Researcher: The surface this nanobody covers is mostly helical, mixing hydrophobic side chains with acidic ones. It belongs to an SCP2 sterol-binding domain-containing protein from Bacillota.

The target is: MATAEELREALEDFVFRYREEPRLKVMNRDWDRVLHVAPTDLPEGHFTLRVKDGDVFLEDGAPENPDMVLRATSDLLTDLFFGDISPTEPYMKGDLRIEASEEDTMRLDVITLMIWGE

The starting nanobody, numbered sequentially rather than by an antibody scheme, is: QVQLQESGGGLVQAGGSLRLSCAASGHISSNYLIGWFRQAPGKEREFVGAISLKDDTTSYADSVKDRFTISRDNAKNTVYLEMNNLKPEDTAVYYCAANRHGVFSIGFPSQYQYWGQGTQVTVSS

A model of the two together, with the target as the first chain:
């Protein structure tokens, strides 16, 4: 089981890698969204990724009205956001769950391709 | 261009079983997912499940989990949907479809580029 600090570090690494891809800023400029990072096994390890004006920001705690919710174990989320695993296989197996609109899942698929190459 | 053809539909009593086939031909690669959808009269198409052609990993809608199984015959480019313990609410036209990308959107019909013509499954009570 990962700690909240390990998950935070992984999310900070993800924010850095997101910002290293200038195409994401352009692509997401009109896509303001709130993502709840929701570990199933770590009550103190909930976080928010906020997309605003094409950039992404990490905030502590669960958001009140998320557009998207990402649910998995703390270990899986930490490995995912560090880039050590891709989301494809855990999503197909049901270990990673995403609650999002059709439009937002399509956008997540493109972001996944740009960051994880899948 | 990918072509898909379903077969194996029919009439079955509640509690019974059927196996559907989806024969794929054309330029299909391991980057595709093959999805099964169903459409009952007056309803929108509903995701049933999918299989990755890369590694045969499967995903299922909650309503059919533990009753339906998707598998593949690698030698023949055929995907199967094995349906067990069928219920009247499973009555629908069943479609197979191919999606080249978009794992998070596997449940949305709009993400599938190629579709079969459908096969009718009718479950009597």
């Amino acid at each position: 089981m990962a700690t909240a600090e390990e998950l935070r570090e992984a999310l900070e690494d993800f924010v850095f890698r997101y910002r290293e891809e200038p195409r994401l800023k352009v692509m997401n400029r009109d896509w303001d969204r709130v993502l709840h990072v929701a570990p199933t096994d770590l009550p103190e390890g909930h976080f928010t990724l906020r997309v605003k004006d094409g950039d992404v920001f990490l905030e502590d705690g669960a958001p009140e009205n998320p557009d998207m919710v990402l649910r998995a174990t703390s270990d899986l989320l930490t490995d995912l956001f560090f880039g050590d695993i891709s989301p494809t296989e855990p999503y197909m197996k049901g270990d990673l769950r995403i609650e999002a609109s059709e439009e937002d899942t399509m956008r997540l698929d493109v972001i996944t391709l740009m960051i994880w190459g899948e | 261009q990918v072509q898909l053809q379903e077969s194996g539909g029919g009439l079955v009593q509640a509690g019974g079983s059927l196996r559907l086939s989806c024969a794929a031909s054309g330029h299909i690669s391991s980057n595709y997912l093959i999805g099964w959808f169903r459409q009952a009269p007056g309803k929108e198409r509903e995701f049933v499940g999918a299989i990755s052609l890369k590694d045969d990993t499967t995903s299922y809608a909650d309503s059919v989990k533990d009753r339906f199984t998707i598998s593949r015959d690698n030698a023949k480019n055929t995907v199967y949907l094995e349906m067990n313990n069928l219920k009247p609410e499973d009555t629908a036209v069943y479609y197979c479809a191919a999606n080249r990308h978009g794992v998070f959107s596997i449940g949305f019909p709009s993400q599938y580029q190629y579709w079969g013509q459908g096969t009718q499954v009718t479950v009597s009570s």

Modeller: All structures and binding outcomes here are computational estimates, and none has been measured. Initially, the binder's CDR1 and CDR2 meet target Met92, while CDR3 reaches from target Pro87 to Asp109.

Researcher: In the first trial, does Q111R in CDR3 weaken the interaction?

Modeller: No, the predicted interaction is essentially unaffected. Arginine rests against target Met106 just as glutamine does, and its charge finds no steady partner. The starting sequence remains the working design.

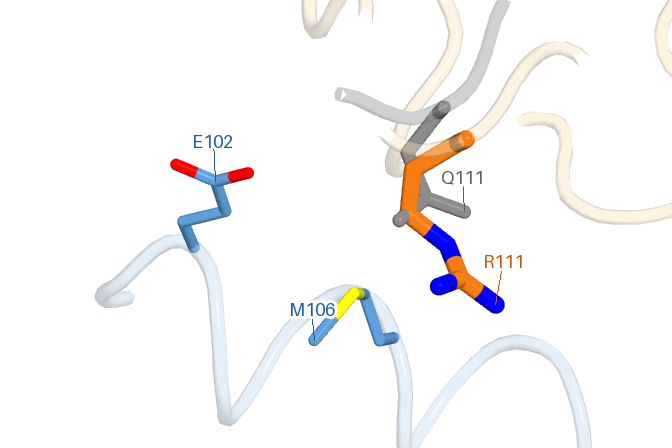
Q111R beside target Glu102 and Met106, with the old side chain gray, the new one orange and target residues blue. Each close-up shows one of several predicted models, with close polar atoms joined by dashes; the text follows the consensus of the predictions, so the two can differ.

Researcher: Does L33F+F104N bind more tightly or more loosely than the working design?

Modeller: More loosely, by prediction, and without a reliable pose, so it is dropped. Binder Leu33 in CDR1 normally touches target Met92, while Phe104 in CDR3 nestles among target Pro87, Tyr91, Ile98 and Leu108. A small polar asparagine probably suits that hydrophobic patch poorly, though either replacement could contribute.

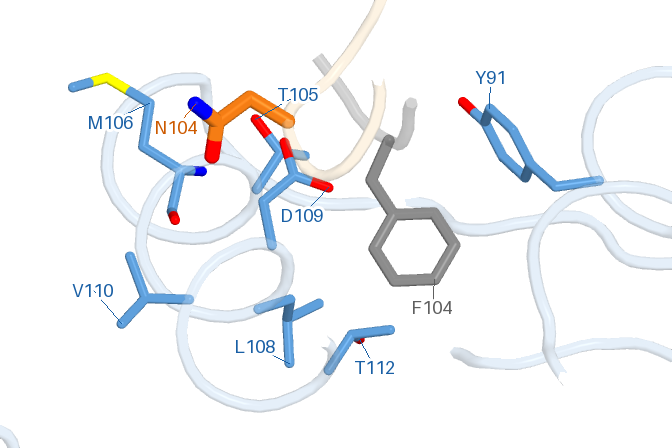
F104N overlaid on the earlier pose, near target Tyr91, Leu108 and Asp109.

Researcher: How does L33I alter the interaction?

Modeller: It leaves the computed interaction about the same and is not kept. Isoleucine loses leucine's steady contact with target Met92, suggesting that this contact contributes little.

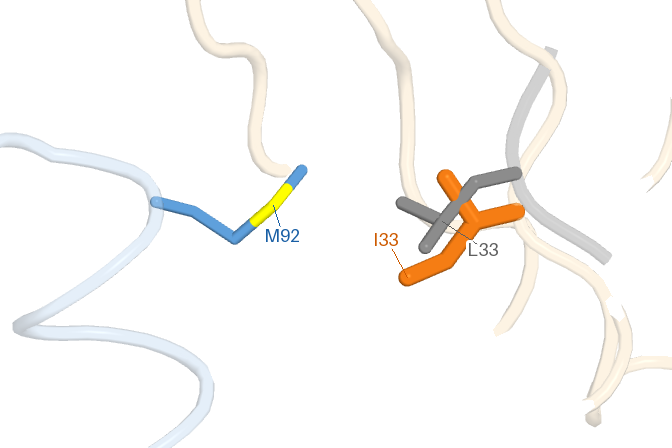
L33I beside target Met92.

Researcher: Does D55S+S105T compromise recognition of the target?

Modeller: No, predicted recognition improves, and this becomes the working design. In CDR2, Asp55 has no steady contact, whereas Ser55 hydrogen-bonds to target Glu89; removing a negative charge there may also ease repulsion. In CDR3, threonine keeps serine's side-chain hydrogen bond to target Asp109 and adds packing against target Thr105 and Met106. Neither replacement can be credited separately.

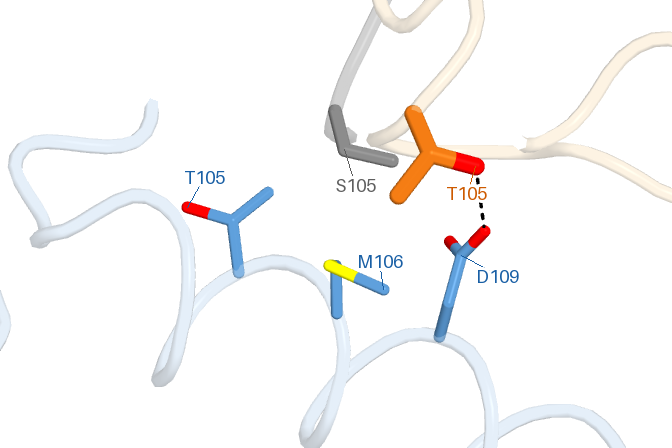
S105T with target Thr105, Met106 and Asp109.

Researcher: Does V103N+F104V weaken the interaction?

Modeller: Yes, severely in the prediction, and it is discarded. No dependable pose emerges. Both original CDR3 residues touch target Pro87 and hydrogen-bond through their backbones to Asp109. Making one polar and shrinking the other plausibly undermines that arrangement.

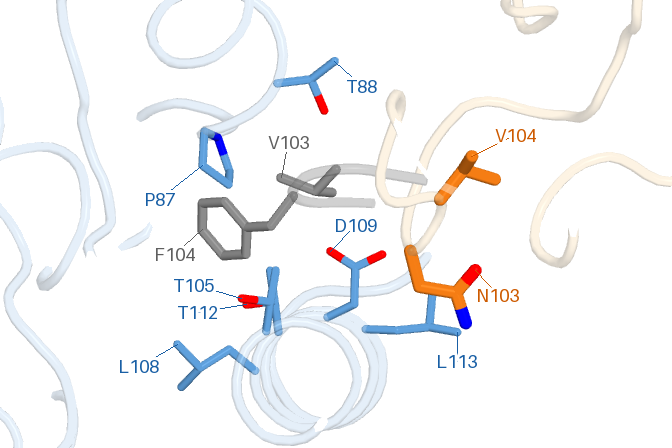
V103N and F104V overlaid on the earlier pose, near target Pro87, Leu108 and Asp109.

Researcher: Is binding tighter or looser with T58V+S59T+F104H+T105E?

Modeller: Much looser, as modelled, with no trustworthy pose, so the working design stands. Binder Thr58 and Ser59 in CDR2 lie by target Met92. Histidine makes the ring at binder position 104 more polar, and glutamate puts a negative charge where threonine bonds to target Asp109. Both look unfavorable, but their effects cannot be separated.

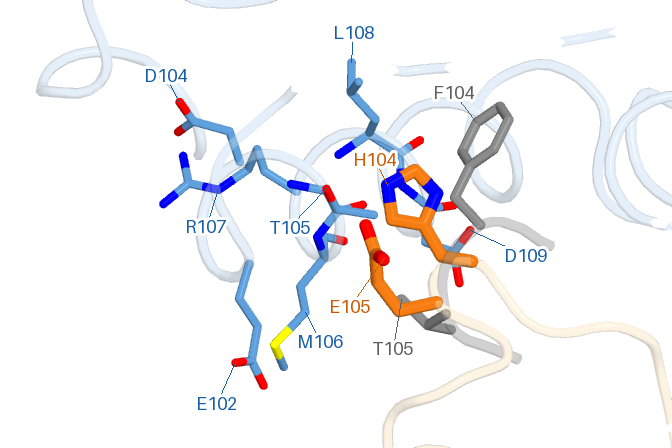
F104H and T105E overlaid on the earlier pose, near target Met106, Leu108 and Asp109.

Researcher: What does S52Q+S55M+F104V+I106F do to the interaction?

Modeller: The predicted interaction is greatly diminished, and the variant is set aside without a credible pose. Methionine cannot reproduce binder Ser55's hydrogen bond to target Glu89, and valine removes Phe104's ring. Bulkier groups also replace binder Ser52, against target Met92, and Ile106, against Tyr91. Any of these could matter.

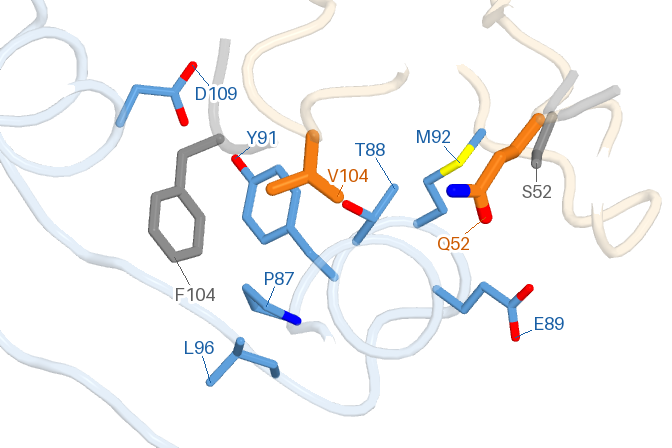
S52Q and F104V overlaid on the earlier pose, near target Glu89, Tyr91 and Met92.

Researcher: Does G102L in CDR3 compromise recognition?

Modeller: No, computed recognition improves greatly, giving a new working design. Glycine only grazes target Thr88 and Asp109, whereas Leu102 hydrogen-bonds to Thr88 through its backbone. Binder Phe104 gains contact with target Leu70 and Ile98 while losing its backbone bond to Tyr91, and binder Lys54 forms a salt bridge with target Glu118. Leucine's side chain shows no steady packing, so it may act by restricting a flexible loop.

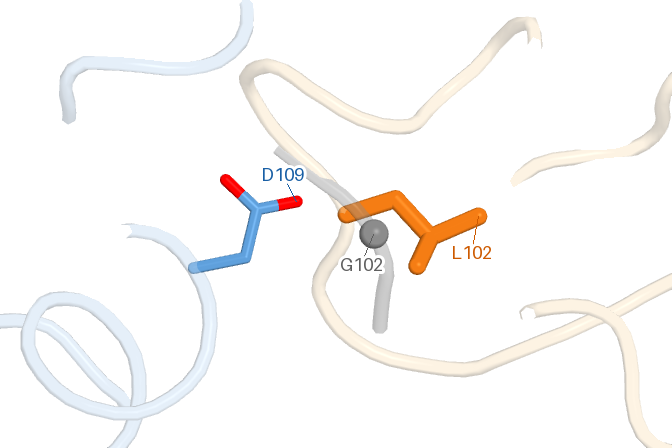
G102L near target Asp109.

Researcher: Does K54L in CDR2 weaken the interaction?

Modeller: Yes, the modelled interaction weakens sharply, so lysine stays. Its salt bridge to target Glu118 disappears, and leucine merely brushes Glu89. Binder Val103 and Phe104 gain contacts, but these apparently cannot compensate. Positive charge seems to suit this acidic area.

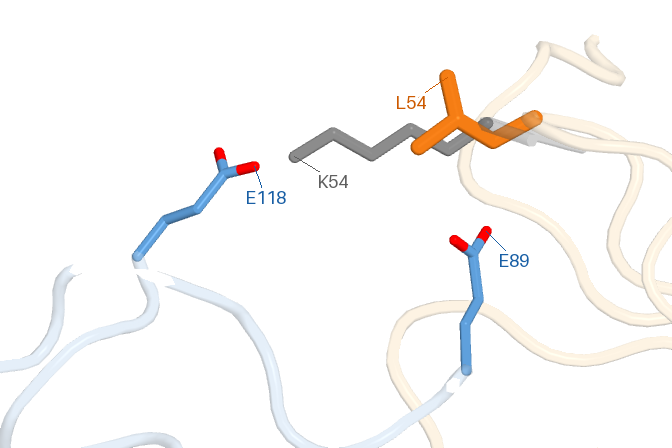
K54L with target Glu89 and Glu118.

Researcher: Does L33F+S52R+S55I+I106T bind more tightly or more loosely?

Modeller: Far more loosely, the prediction says, and it is not carried forward. Binder Phe33 adds contact with target Thr88, and Arg52 trades serine's hydrogen bond to Glu89 for a salt bridge. However, Ile55 loses its hydrogen bond to Glu89, Thr106 scarcely reaches target Tyr91, and binder Lys54 parts from Glu118. A new salt bridge need not mean a better interface.

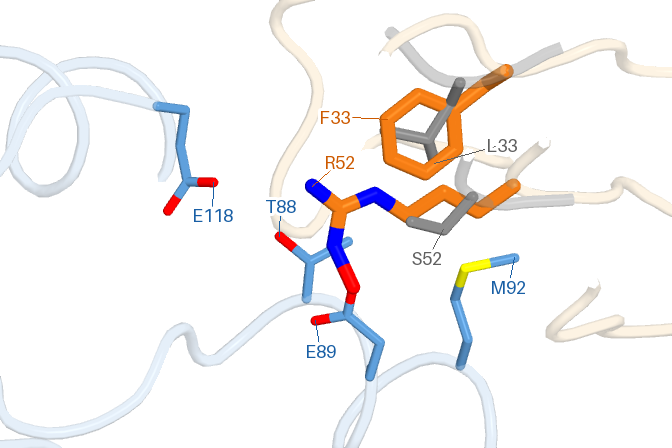
L33F and S52R with target Thr88, Glu89, Met92 and Glu118.

Researcher: How does F104Y alter the interaction?

Modeller: It is expected to diminish it greatly, so phenylalanine stays. No convincing pose remains, although tyrosine adds only a hydroxyl. Phenylalanine sits among target Leu70, Tyr91, Leu96, Ile98 and Leu108, which suggests a close-fitting hydrophobic pocket intolerant of changes in shape or polarity.

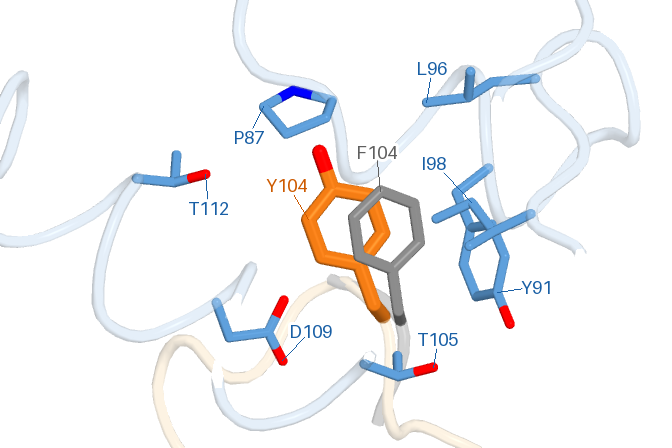
F104Y overlaid on the earlier pose, near target Tyr91, Leu96 and Ile98.

Researcher: Does L33I+L102G+F104W+F108R compromise recognition?

Modeller: Yes, predicted recognition suffers heavily, with no reliable pose, and the working design is unchanged. Glycine undoes the earlier favorable replacement, and tryptophan may be too large for the pocket. Binder Leu33, on target Met92, and CDR3's Phe108, on Glu102 and Met106, also change, so the cause is unresolved.

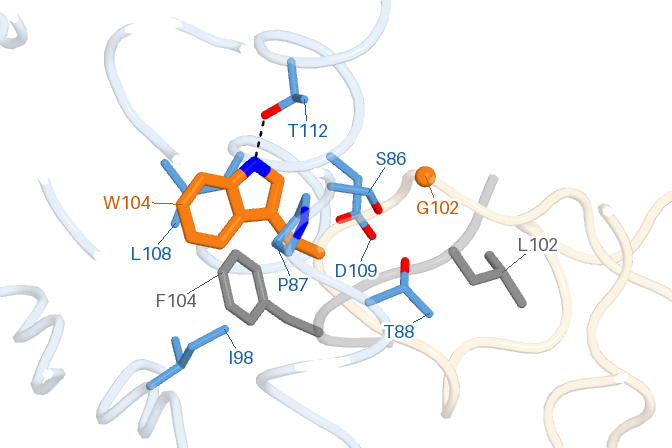
L102G and F104W overlaid on the earlier pose, near target Thr88, Ile98 and Leu108.

Researcher: Does R100K+V103I+I106Y+Q111R, all in CDR3, weaken the interaction?

Modeller: No, the computed interaction tightens, and this becomes the working design. Binder Ile103 reaches target Thr112 while giving up valine's contact with Tyr91. Tyr106 covers target Met92 as well as Tyr91, and Arg111 adds a salt bridge to Asp109. Position 100 has no steady contact before or after. Q111R alone made little difference to the starting design, and credit here belongs to the combination.

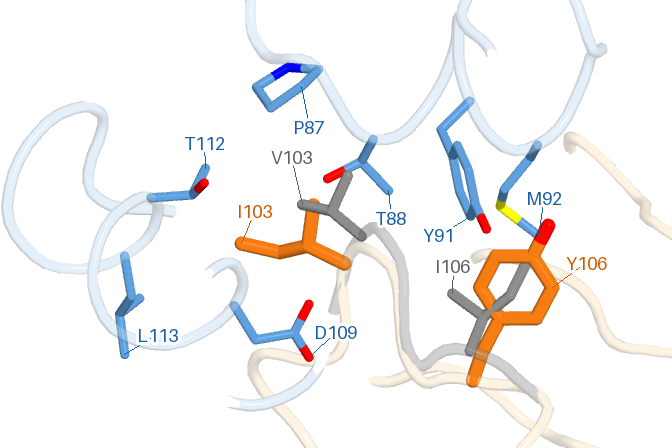
V103I and I106Y with target Pro87, Thr88, Tyr91, Met92 and Thr112.

Researcher: Is binding tighter or looser with K54N+T58F+I103Y+F108K?

Modeller: Much looser, by prediction, so it is dropped. Binder Tyr103 shifts toward target Leu113, losing isoleucine's packing on Pro87, Thr88 and Thr112 and its backbone bond to Asp109. Lys108 gains a salt bridge to target Glu102 but leaves target Thr105. Asn54 loses lysine's now faint contact with Glu118, and position 58 still only skims Met92. The lost packing may matter, but no replacement is isolated.

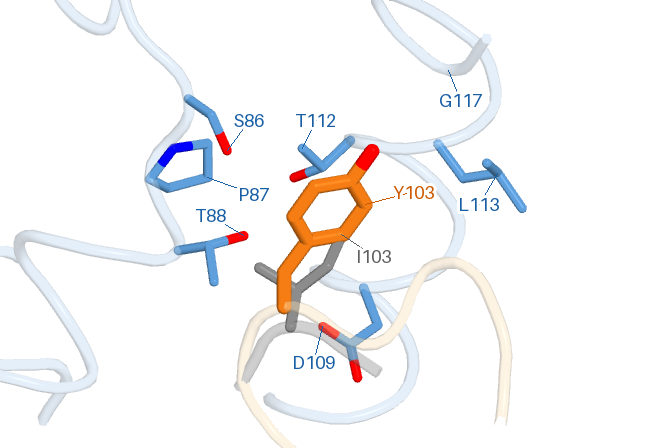
I103Y with target Pro87, Thr88, Asp109, Thr112 and Leu113.

Researcher: How does I103K+F104L alter the interaction?

Modeller: The modelled interaction is strongly diminished, with no dependable pose, and neither replacement is kept. Lysine brings charge to isoleucine's place by target Pro87 and Thr112. Leucine is hydrophobic, but may not fill the pocket as phenylalanine's flat ring does.

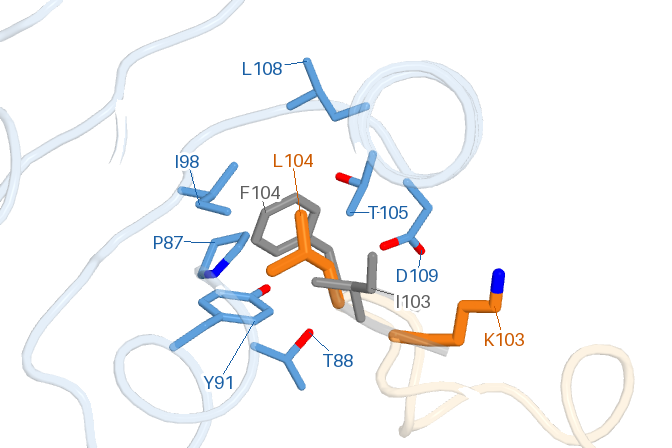
I103K and F104L overlaid on the earlier pose, near target Pro87, Tyr91 and Leu108.

Researcher: Which design comes out best overall?

Modeller: The one carrying D55S+R100K+G102L+V103I+S105T+I106Y+Q111R. It has a confidently modelled interface and is predicted to bind far better than the start.

Its sequence is: QVQLQESGGGLVQAGGSLRLSCAASGHISSNYLIGWFRQAPGKEREFVGAISLKSDTTSYADSVKDRFTISRDNAKNTVYLEMNNLKPEDTAVYYCAANKHLIFTYGFPSRYQYWGQGTQVTVSS

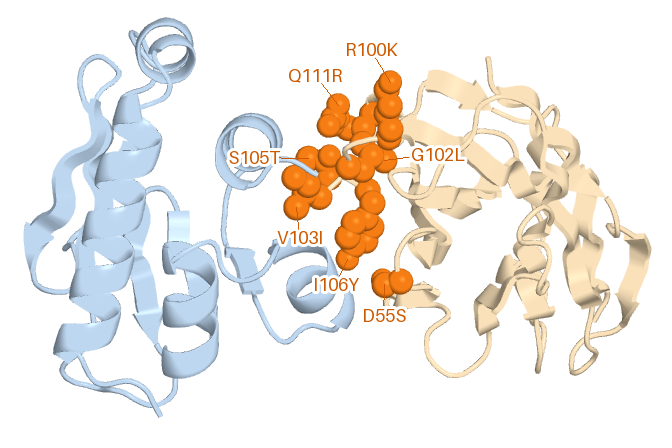
The final complex, with the target pale blue, the binder pale orange and side chains that differ from the start as orange spheres.

Researcher: What does this target want from a binder?

Modeller: The predictions favor a CDR3 anchored by Phe104 among target Pro87, Tyr91, Ile98 and Leu108, with leucine rather than glycine at binder position 102. Supported only in combination are a branched hydrophobic residue at 103, tyrosine at 106 over target Tyr91 and Met92, and a small hydroxyl-bearing residue at 55 near Glu89. Binder Phe108 stays against target Met106.

Target Asp109 is the polar hub, engaging the backbones of binder Ile103 and Phe104, the binder's Thr105, and Arg111. Lysine is favored over leucine at binder position 54, although its salt bridge does not persist in the final model.

The predictions argue against replacing Phe104, even with tyrosine, and caution against acidic residues beside the target's carboxylates or salt bridges gained at the expense of existing packing.